# Tuning a nanobody against an ABC-type dipeptide transporter

A phenylalanine on a helix, with an aspartate and a pair of glycines nearby, marks this site on the ABC-type dipeptide transporter. Here a nanobody directed at that surface is mutated, and each mutant is compared with the incumbent, the best design so far. Every structure and binding effect comes from computation, not measurement.

Target sequence, possibly one domain of the protein: MALLTLQDLHVSFHSPDRGCVEAVRGVSLQAQPGETLAVVGESGAGKSQLLHAVMGLLPRNARATGSVQFAGTQLLGQPAALLNRYRGSRIAMIFQDPMTSLNPLLTIGQQLTEVLTTHQHLKTPAARAKAIAMLEQVRINDASRRFDSYPHELSGGMRQRVMIAMALLCEPDLLIADEPTTALDVTVQSEIIALLQAIRRQREMAIVLITHDLPLAGGLCERIAVMQAGKVVEEGCVDTIFANPQHPYTQHLLSASRFAYACAPQQ

Starting nanobody: EVQLVESGGGLVQPGGSLRLSCVGSGRFNDNYMFGWYRQAPGQEPEFLARIVRRSVTNYADSVKGRFTISRDLAKSTVYLQMDYLKPEDTAVYYCNAFNFLTQENAWGQGTQVTVSS

Backbone model:
């Protein structure tokens, strides 16, 4: 049975100076337990609004219709109390900027421990041990020392890893990664992707990756849904999409990427 | 950084066969996609064949049924078997390797294939 099911999802916004804008225009998608699915498209394709509809984060000037089901439970249009049973526990998010999740005024250890004591009701010694174990799992060197560090004392890649650690503390069934490597250099990007692959292999955790980078989706995900102008224009197994993209927009995205073209080196 | 070297080109008569090899300087693994391309003098470069993970393949219509791409990851080698060659297959043939994890995109220097009687 599917873990996440979107059915005929529409998202529109009303703005005094722009009128009604349809950001998501009838999207249907599924992600199975433990599956990796990429939602790929350029800026303005509707990817963020799709994510916000799933998480109950749409602003008040937005209207959503259709269905968003998680493990058979409708999430769309539900009160915050119901949504909070899923957000931060069964469904976790990571973002492009780790500082959207990290409080600069607290040490890494304080923040990780707070999640555990608040959500899992662990006593402080147990919470500390679990937090250090999670920092080790996301490959933070010298985790005991870094536990006492503030976010500004960490590299960008280390802050990214701490954000991932925080998202994983409650052992989610679904991780939604919103442009998780866009701000990182290529070396750090590949390290983060490899880390996510390793974590997924160790757990039955689904990943939904939101990205504009189709080749990056190929590195992490099993399936790709290509979005353009609020619609899914092509969907399939990543290897099939890369071998033989069918939709002109998908072909364009592959052509625009670093591996795209193929032309032999210009001589 | 992976370096690619093509070999196996040469002169062949129409209707003949050649097998091109593309050897990488480093280890290939399941994170790679491979392709073969060609360019004749005065012509635009042409995609021929692609092999992705789990042996998913695609071929250009011009070579479908005559060319076969394959790989041997243990030998860090990609092959292009070319059968029923025609004079219009005359070109420089290039191997490509793309790593999904690192996004590194590598090209060989090319090998000449000439089909003439």
């Amino acid at each position: 049975m599917a873990l996440l099911t979107l059915q005929d999802l529409h998202v529109s916004f009303h703005s005094p100076d722009r009128g009604c804008v349809e950001a998501v225009r009838g999207v249907s998608l599924q992600a199975q337990p433990g599956e990796t699915l990429a939602v790929v498209g350029e800026s303005g394709a509707g990817k963020s609004q799709l994510l916000h509809a799933v998480m109950g984060l749409l602003p008040r000037n937005a209207r959503a219709t259709g269905s968003v089901q998680f493990a058979g439970t409708q999430l769309l249009g539900q009160p915050a109390a119901l949504l909070n049973r899923y957000r931060g526990s069964r469904i976790a998010m990571i973002f492009q900027d780790p500082m959207t999740s990290l409080n600069p005024l607290l040490t890494i250890g304080q923040q990780l421990t707070e999640v555990l004591t608040t959500h899992q009701h662990l006593k402080t010694p147990a919470a500390r041990a679990k937090a250090i174990a999670m920092l080790e799992q996301v490959r933070i060197n010298d985790a005991s020392r870094r536990f006492d560090s503030y976010p500004h004392e960490l590299s960008g890649g280390m802050r990214q890893r701490v954000m991932i650690a925080m998202a994983l503390l409650c052992e989610p069934d679904l991780l939604i990664a919103d442009e998780p490597t866009t701000a990182l250099d290529v070396t750090v990007q590949s390290e983060i992707i490899a880390l996510l692959q390793a974590i997924r292999r160790q757990r039955e955790m689904a990943i939904v990756l939101i990205t504009h980078d189709l080749p990056l989706a190929g590195g992490l995900c099993e399936r790709i849904a290509v979005m353009q102008a609020g619609k899914v224009v092509e969907e399939g197994c990543v290897d099939t999409i890369f071998a033989n993209p069918q939709h002109p927009y998908t072909q364009h995205l592959l052509s625009a990427s670093r591996f795209a073209y193929a032309c032999a080196p210009q001589q | 950084e992976v370096q690619l070297v093509e070999s196996g080109g040469g002169l062949v008569q129409p209707g003949g066969s050649l097998r091109l090899s593309c050897v990488g300087s480093g280890r290939f693994n399941d994170n790679y996609m491979f392709g073969w391309y060609r360019q004749a003098p005065g012509q635009e470069p042409e995609f021929l064949a692609r092999i992705v993970r789990r042996s998913v393949t695609n071929y250009a219509d011009s070579v479908k049924g005559r060319f076969t791409i394959s790989r041997d990851l243990a030998k860090s080698t990609v092959y292009l078997q070319m059968d029923y060659l025609k004079p219009e297959d005359t070109a420089v043939y290039y191997c490509n390797a793309f790593n999904f994890l690192t996004q590194e995109n590598a090209w060989g220097q090319g090998t000449q294939v000439t089909v003439s009687s």

Residues are numbered sequentially along each chain, not by an antibody scheme. In the starting model, that phenylalanine, target F242, lies against the binder's M33 in CDR1 and F100 in CDR3, while CDR2 covers target D239 and A243.

Mutant 1. Problem: What does F100Y do in CDR3? Solution: It is predicted to bind far worse. F100 rests against target G218, G219 and F242, whereas the tyrosine mutant cannot be placed reliably. Glycines let a ring approach the helix backbone closely, probably leaving little room for an added hydroxyl.

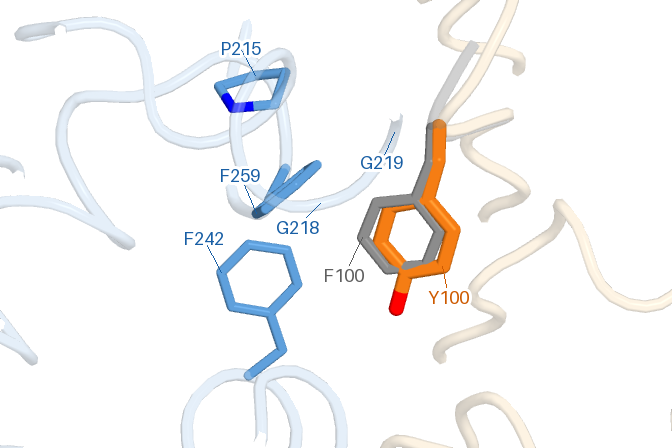
F100Y, with the old side chain in gray, the new one in orange, and target residues including G218, G219 and F242 in blue. Dashes in these pictures mark polar contacts in a single prediction; the text follows the consensus of the predictions, so the two can differ.

Mutant 2. Problem: How does M33Y fare in CDR1? Solution: The result is a large predicted loss. M33 nestles against target F242 and F259, and with tyrosine no dependable binding arrangement emerges. A flexible methionine may fit beside these rings in a way that a rigid, bulkier side chain cannot.

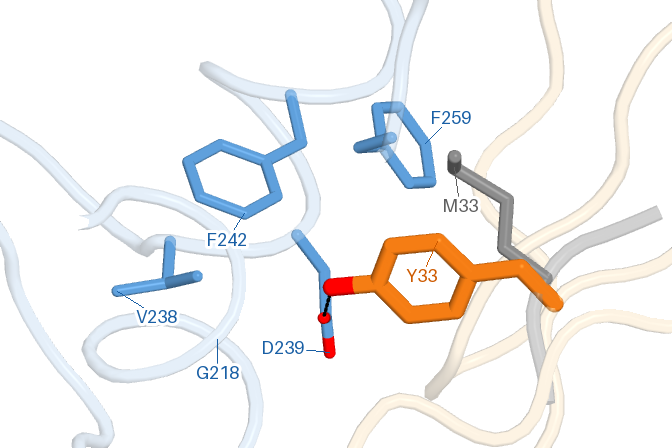
M33Y with target residues including F242 and F259.

Mutant 3. Problem: What follows from N58V in CDR2? Solution: The modelled interaction gets weaker. N58 hydrogen-bonds to the backbone of target A243 and touches both A243 and N244. Valine keeps only the packing against A243, and binder L101 also loses touch with target A194. The missing hydrogen bond, which valine's side chain cannot form, is a likely cause.

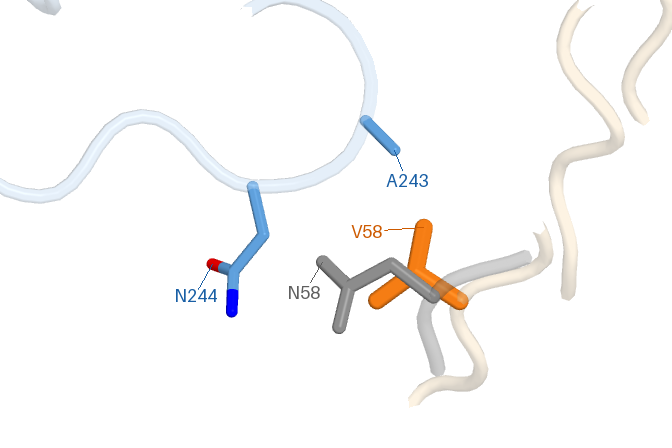
N58V beside target A243 and N244.

Mutant 4. Problem: What about R53Y, also in CDR2? Solution: This is a much poorer predicted binder. R53 forms a salt bridge with target D239 and a hydrogen bond to the backbone of G218. The mutant's position on the target is uncertain, but a neutral ring seems ill suited to replacing a long, positively charged side chain.

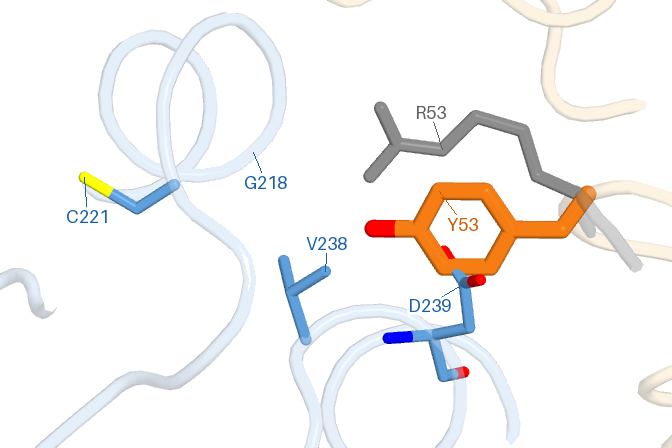
R53Y laid onto the earlier design's pose, with target G218, C221, V238 and D239.

Mutant 5. Problem: How does R53Q compare with the incumbent? Solution: It is predicted to bind worse. Glutamine can donate hydrogen bonds but cannot form arginine's salt bridge with target D239, and again the model settles on no trustworthy placement. Both replacements suggest that charge and reach matter here.

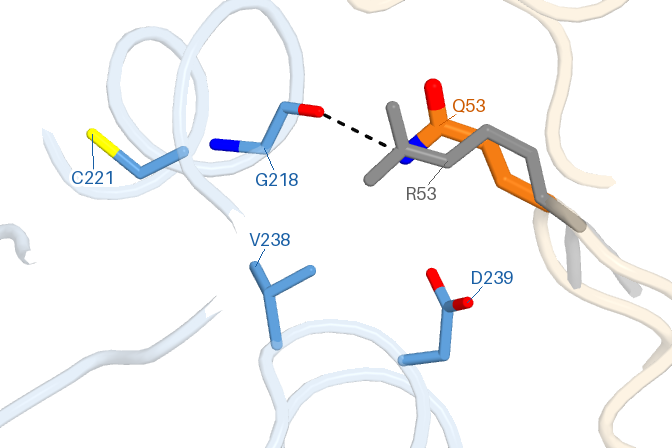
R53Q with target G218, C221, V238 and D239.

Mutant 6. Problem: What happens with F100V in CDR3? Solution: The modelled interaction gets much weaker, and the complex is left poorly defined. Valine is hydrophobic but probably too short to cover target G218, G219 and F242. Taken with the tyrosine result, this points to a spot closely matched to phenylalanine.

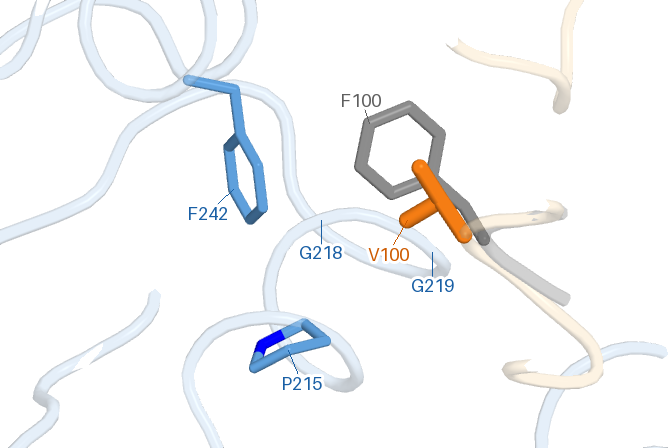
F100V laid onto the earlier design's pose, with target P215, G218, G219 and F242.

Mutant 7. Problem: What is the effect of T102S in CDR3? Solution: Predicted binding is essentially unchanged, and the incumbent stays. Threonine and serine both merely graze target V186 and S190, so the deleted methyl group appears to contribute little.

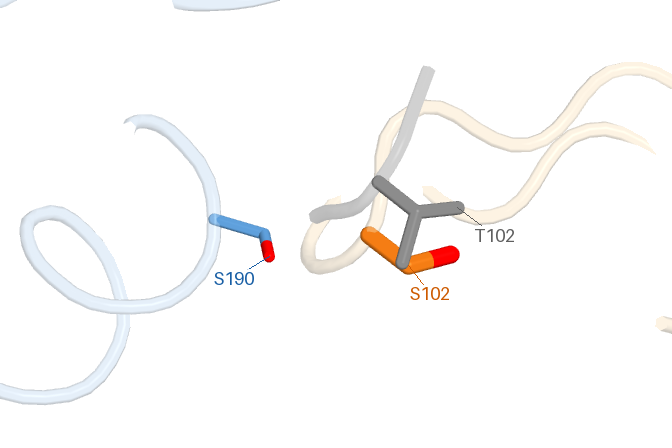
T102S near target S190.

Mutant 8. Problem: How does V52T play out in CDR2? Solution: It brings a predicted loss. Threonine keeps valine's packing against target D239 and A243 and adds a hydrogen bond to D239. Binder R54 and Q103 gain contacts too, but R53 loses its salt bridge to D239 and R50 its hydrogen bond to A243. The new hydroxyl may disturb a polar network worth more than it adds.

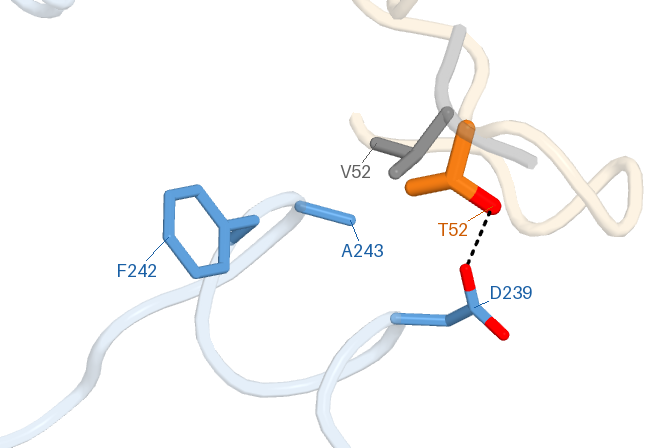
V52T with target D239, F242 and A243.

Mutant 9. Problem: What does N31R do in CDR1? Solution: The mutant is a poorer predicted binder. N31 only brushes target Q197, and arginine finds no lasting partner. Elsewhere, binder Y37, R53 and V56 gain packing while L101 loses target A194. These scattered changes do not clearly explain the result.

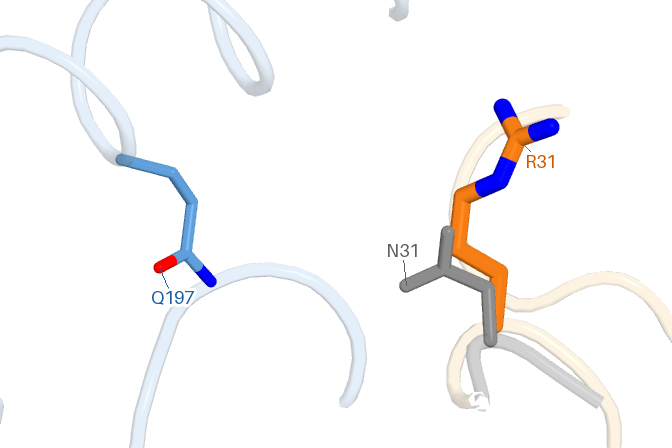
N31R near target Q197.

Mutant 10. Problem: What comes of R50N in CDR2? Solution: It is predicted to bind far worse. R50 hydrogen-bonds to the backbone of target A243, while the asparagine mutant has no convincing docked arrangement. The shorter side chain presumably cannot span that distance.

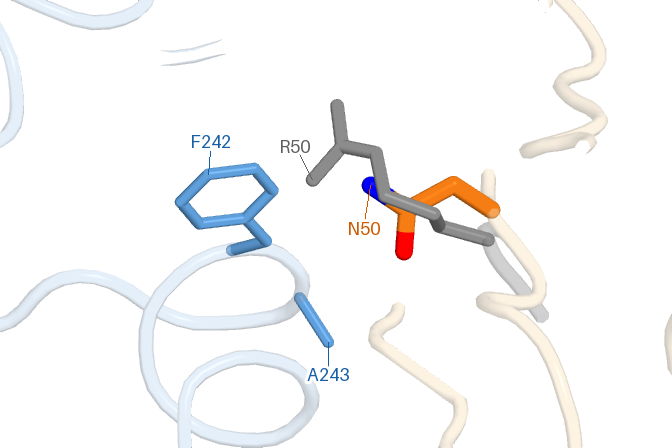
R50N with target F242 and A243.

Mutant 11. Problem: How does N31Q fare in CDR1? Solution: It is predicted to bind better and becomes the incumbent. The faint contact with target Q197 gives way to no persistent contact at all. Elsewhere, binder Y37 and Q103 gain hydrogen bonds to the backbones of target A260 and P215, respectively. Q103 also meets target I193, while binder Y94 leaves target P265. The benefit therefore seems indirect, perhaps arising from how the loops settle, and the contacts leave unclear why arginine behaves differently.

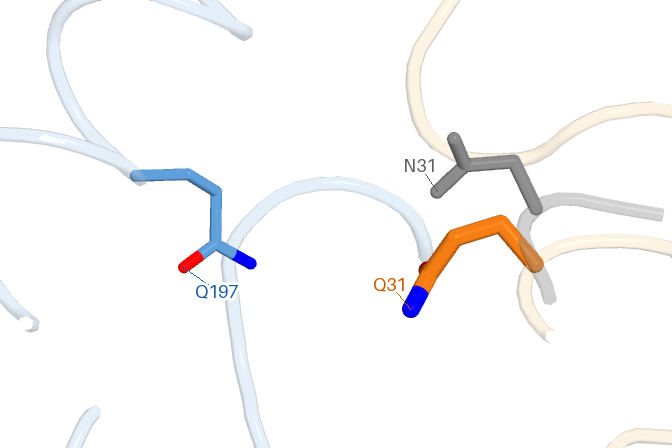
N31Q near target Q197.

Mutant 12. Problem: What happens when N105D in CDR3 joins N31Q? Solution: A large predicted gain makes N31Q+N105D the incumbent. N105 hydrogen-bonds to the backbone of R258, in a target loop, whereas aspartate forms a salt bridge with that arginine. Binder F98 also gains packing against R258, R50 against target A243, and M33 trades target F259 for Y261. Adding a complementary charge at nearly the same size plausibly outweighs the losses, which include binder Y37's hydrogen bond to A260.

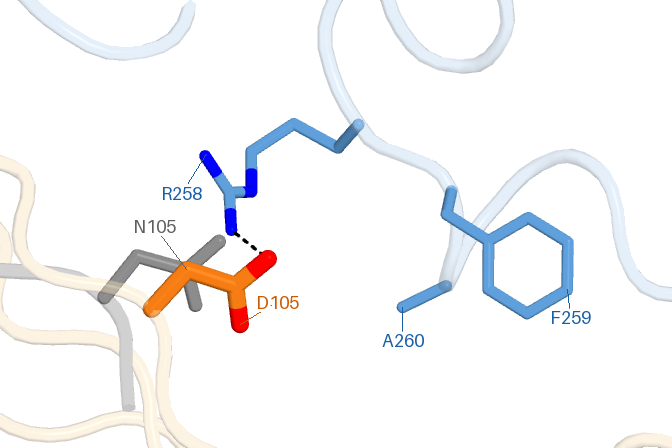
N105D with target R258, F259 and A260.

Mutant 13. Problem: What does V52A in CDR2 do to this incumbent? Solution: The modelled interaction becomes far weaker. Valine now touches target D239, F242 and A243, but alanine reaches only D239, and binder F100 loses target G219. A new salt bridge from binder R54 to D239 evidently does not compensate. With V52T, this suggests that the position needs both bulk and nonpolar character.

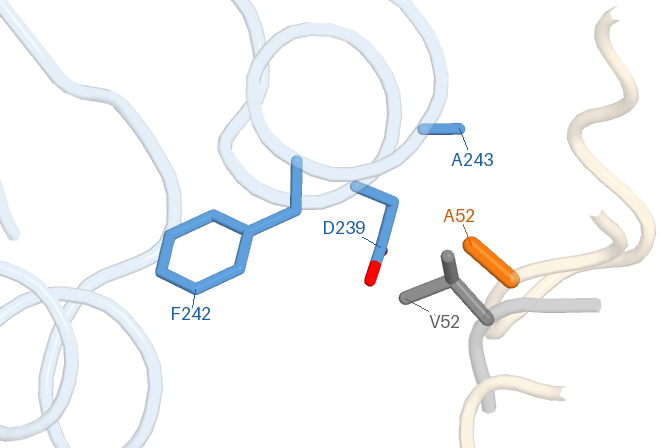
V52A with target D239, F242 and A243.

Mutant 14. Problem: Where does R50T in CDR2 lead? Solution: It leads to a predicted loss. Threonine still touches target A243 but gives up arginine's backbone hydrogen bond there and its contact with target Y261. The nanobody shifts, and its D105 loses the salt bridge to target R258. As with R50N, a short side chain seems unable to do arginine's anchoring job.

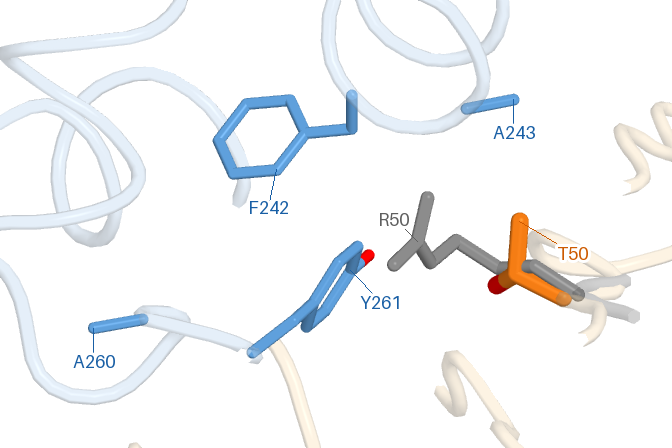
R50T with target F242, A243, A260 and Y261.

Mutant 15. Problem: What is the effect of D105E in CDR3? Solution: Predicted binding stays about level, so the incumbent keeps aspartate. Glutamate preserves the salt bridge with target R258. Binder Y37 and R54 gain polar contacts, while W107 loses target F259. Negative charge appears to matter more here than exact length.

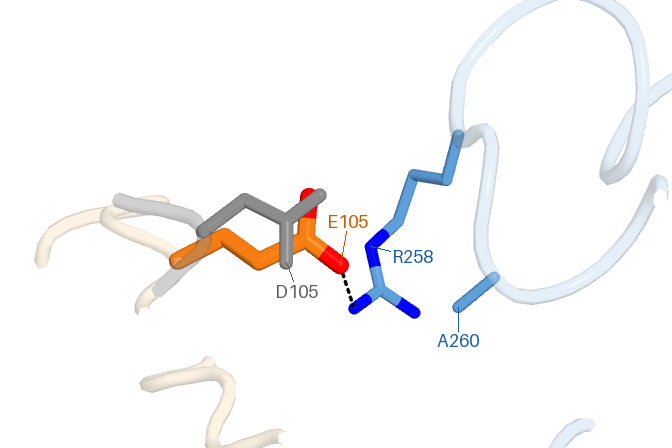
D105E with target R258 and A260.

The best design overall is N31Q+N105D, a far better predicted binder than the starting nanobody, with a confidently modelled interface.

Final sequence: EVQLVESGGGLVQPGGSLRLSCVGSGRFNDQYMFGWYRQAPGQEPEFLARIVRRSVTNYADSVKGRFTISRDLAKSTVYLQMDYLKPEDTAVYYCNAFNFLTQEDAWGQGTQVTVSS

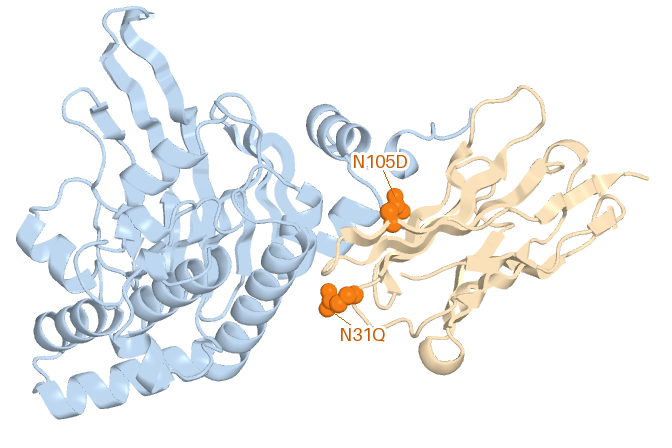
The whole final complex, with the target in pale blue, the binder in pale orange, and the side chains of N31Q+N105D as orange spheres.

What does this target want from a binder? The predictions favor closely fitted nonpolar side chains around target F242: methionine at binder position 33, valine at 52 and phenylalanine at 100, where the ring also covers target G218 and G219. Around that core, they favor complementary charges, with binder R53 facing target D239 and either acidic residue at binder position 105 facing target R258. They also favor hydrogen bonds to the backbone of target A243, supplied by the binder's long R50 and the amide of N58.

At the binder's rim, glutamine is preferred to asparagine or arginine at 31, apparently indirectly, and 102 accepts threonine or serine. The predictions argue against tyrosine at 33 or 100, smaller side chains at 50, 52 or 100, a hydroxyl at 52, valine at 58, and removing the charge at 53.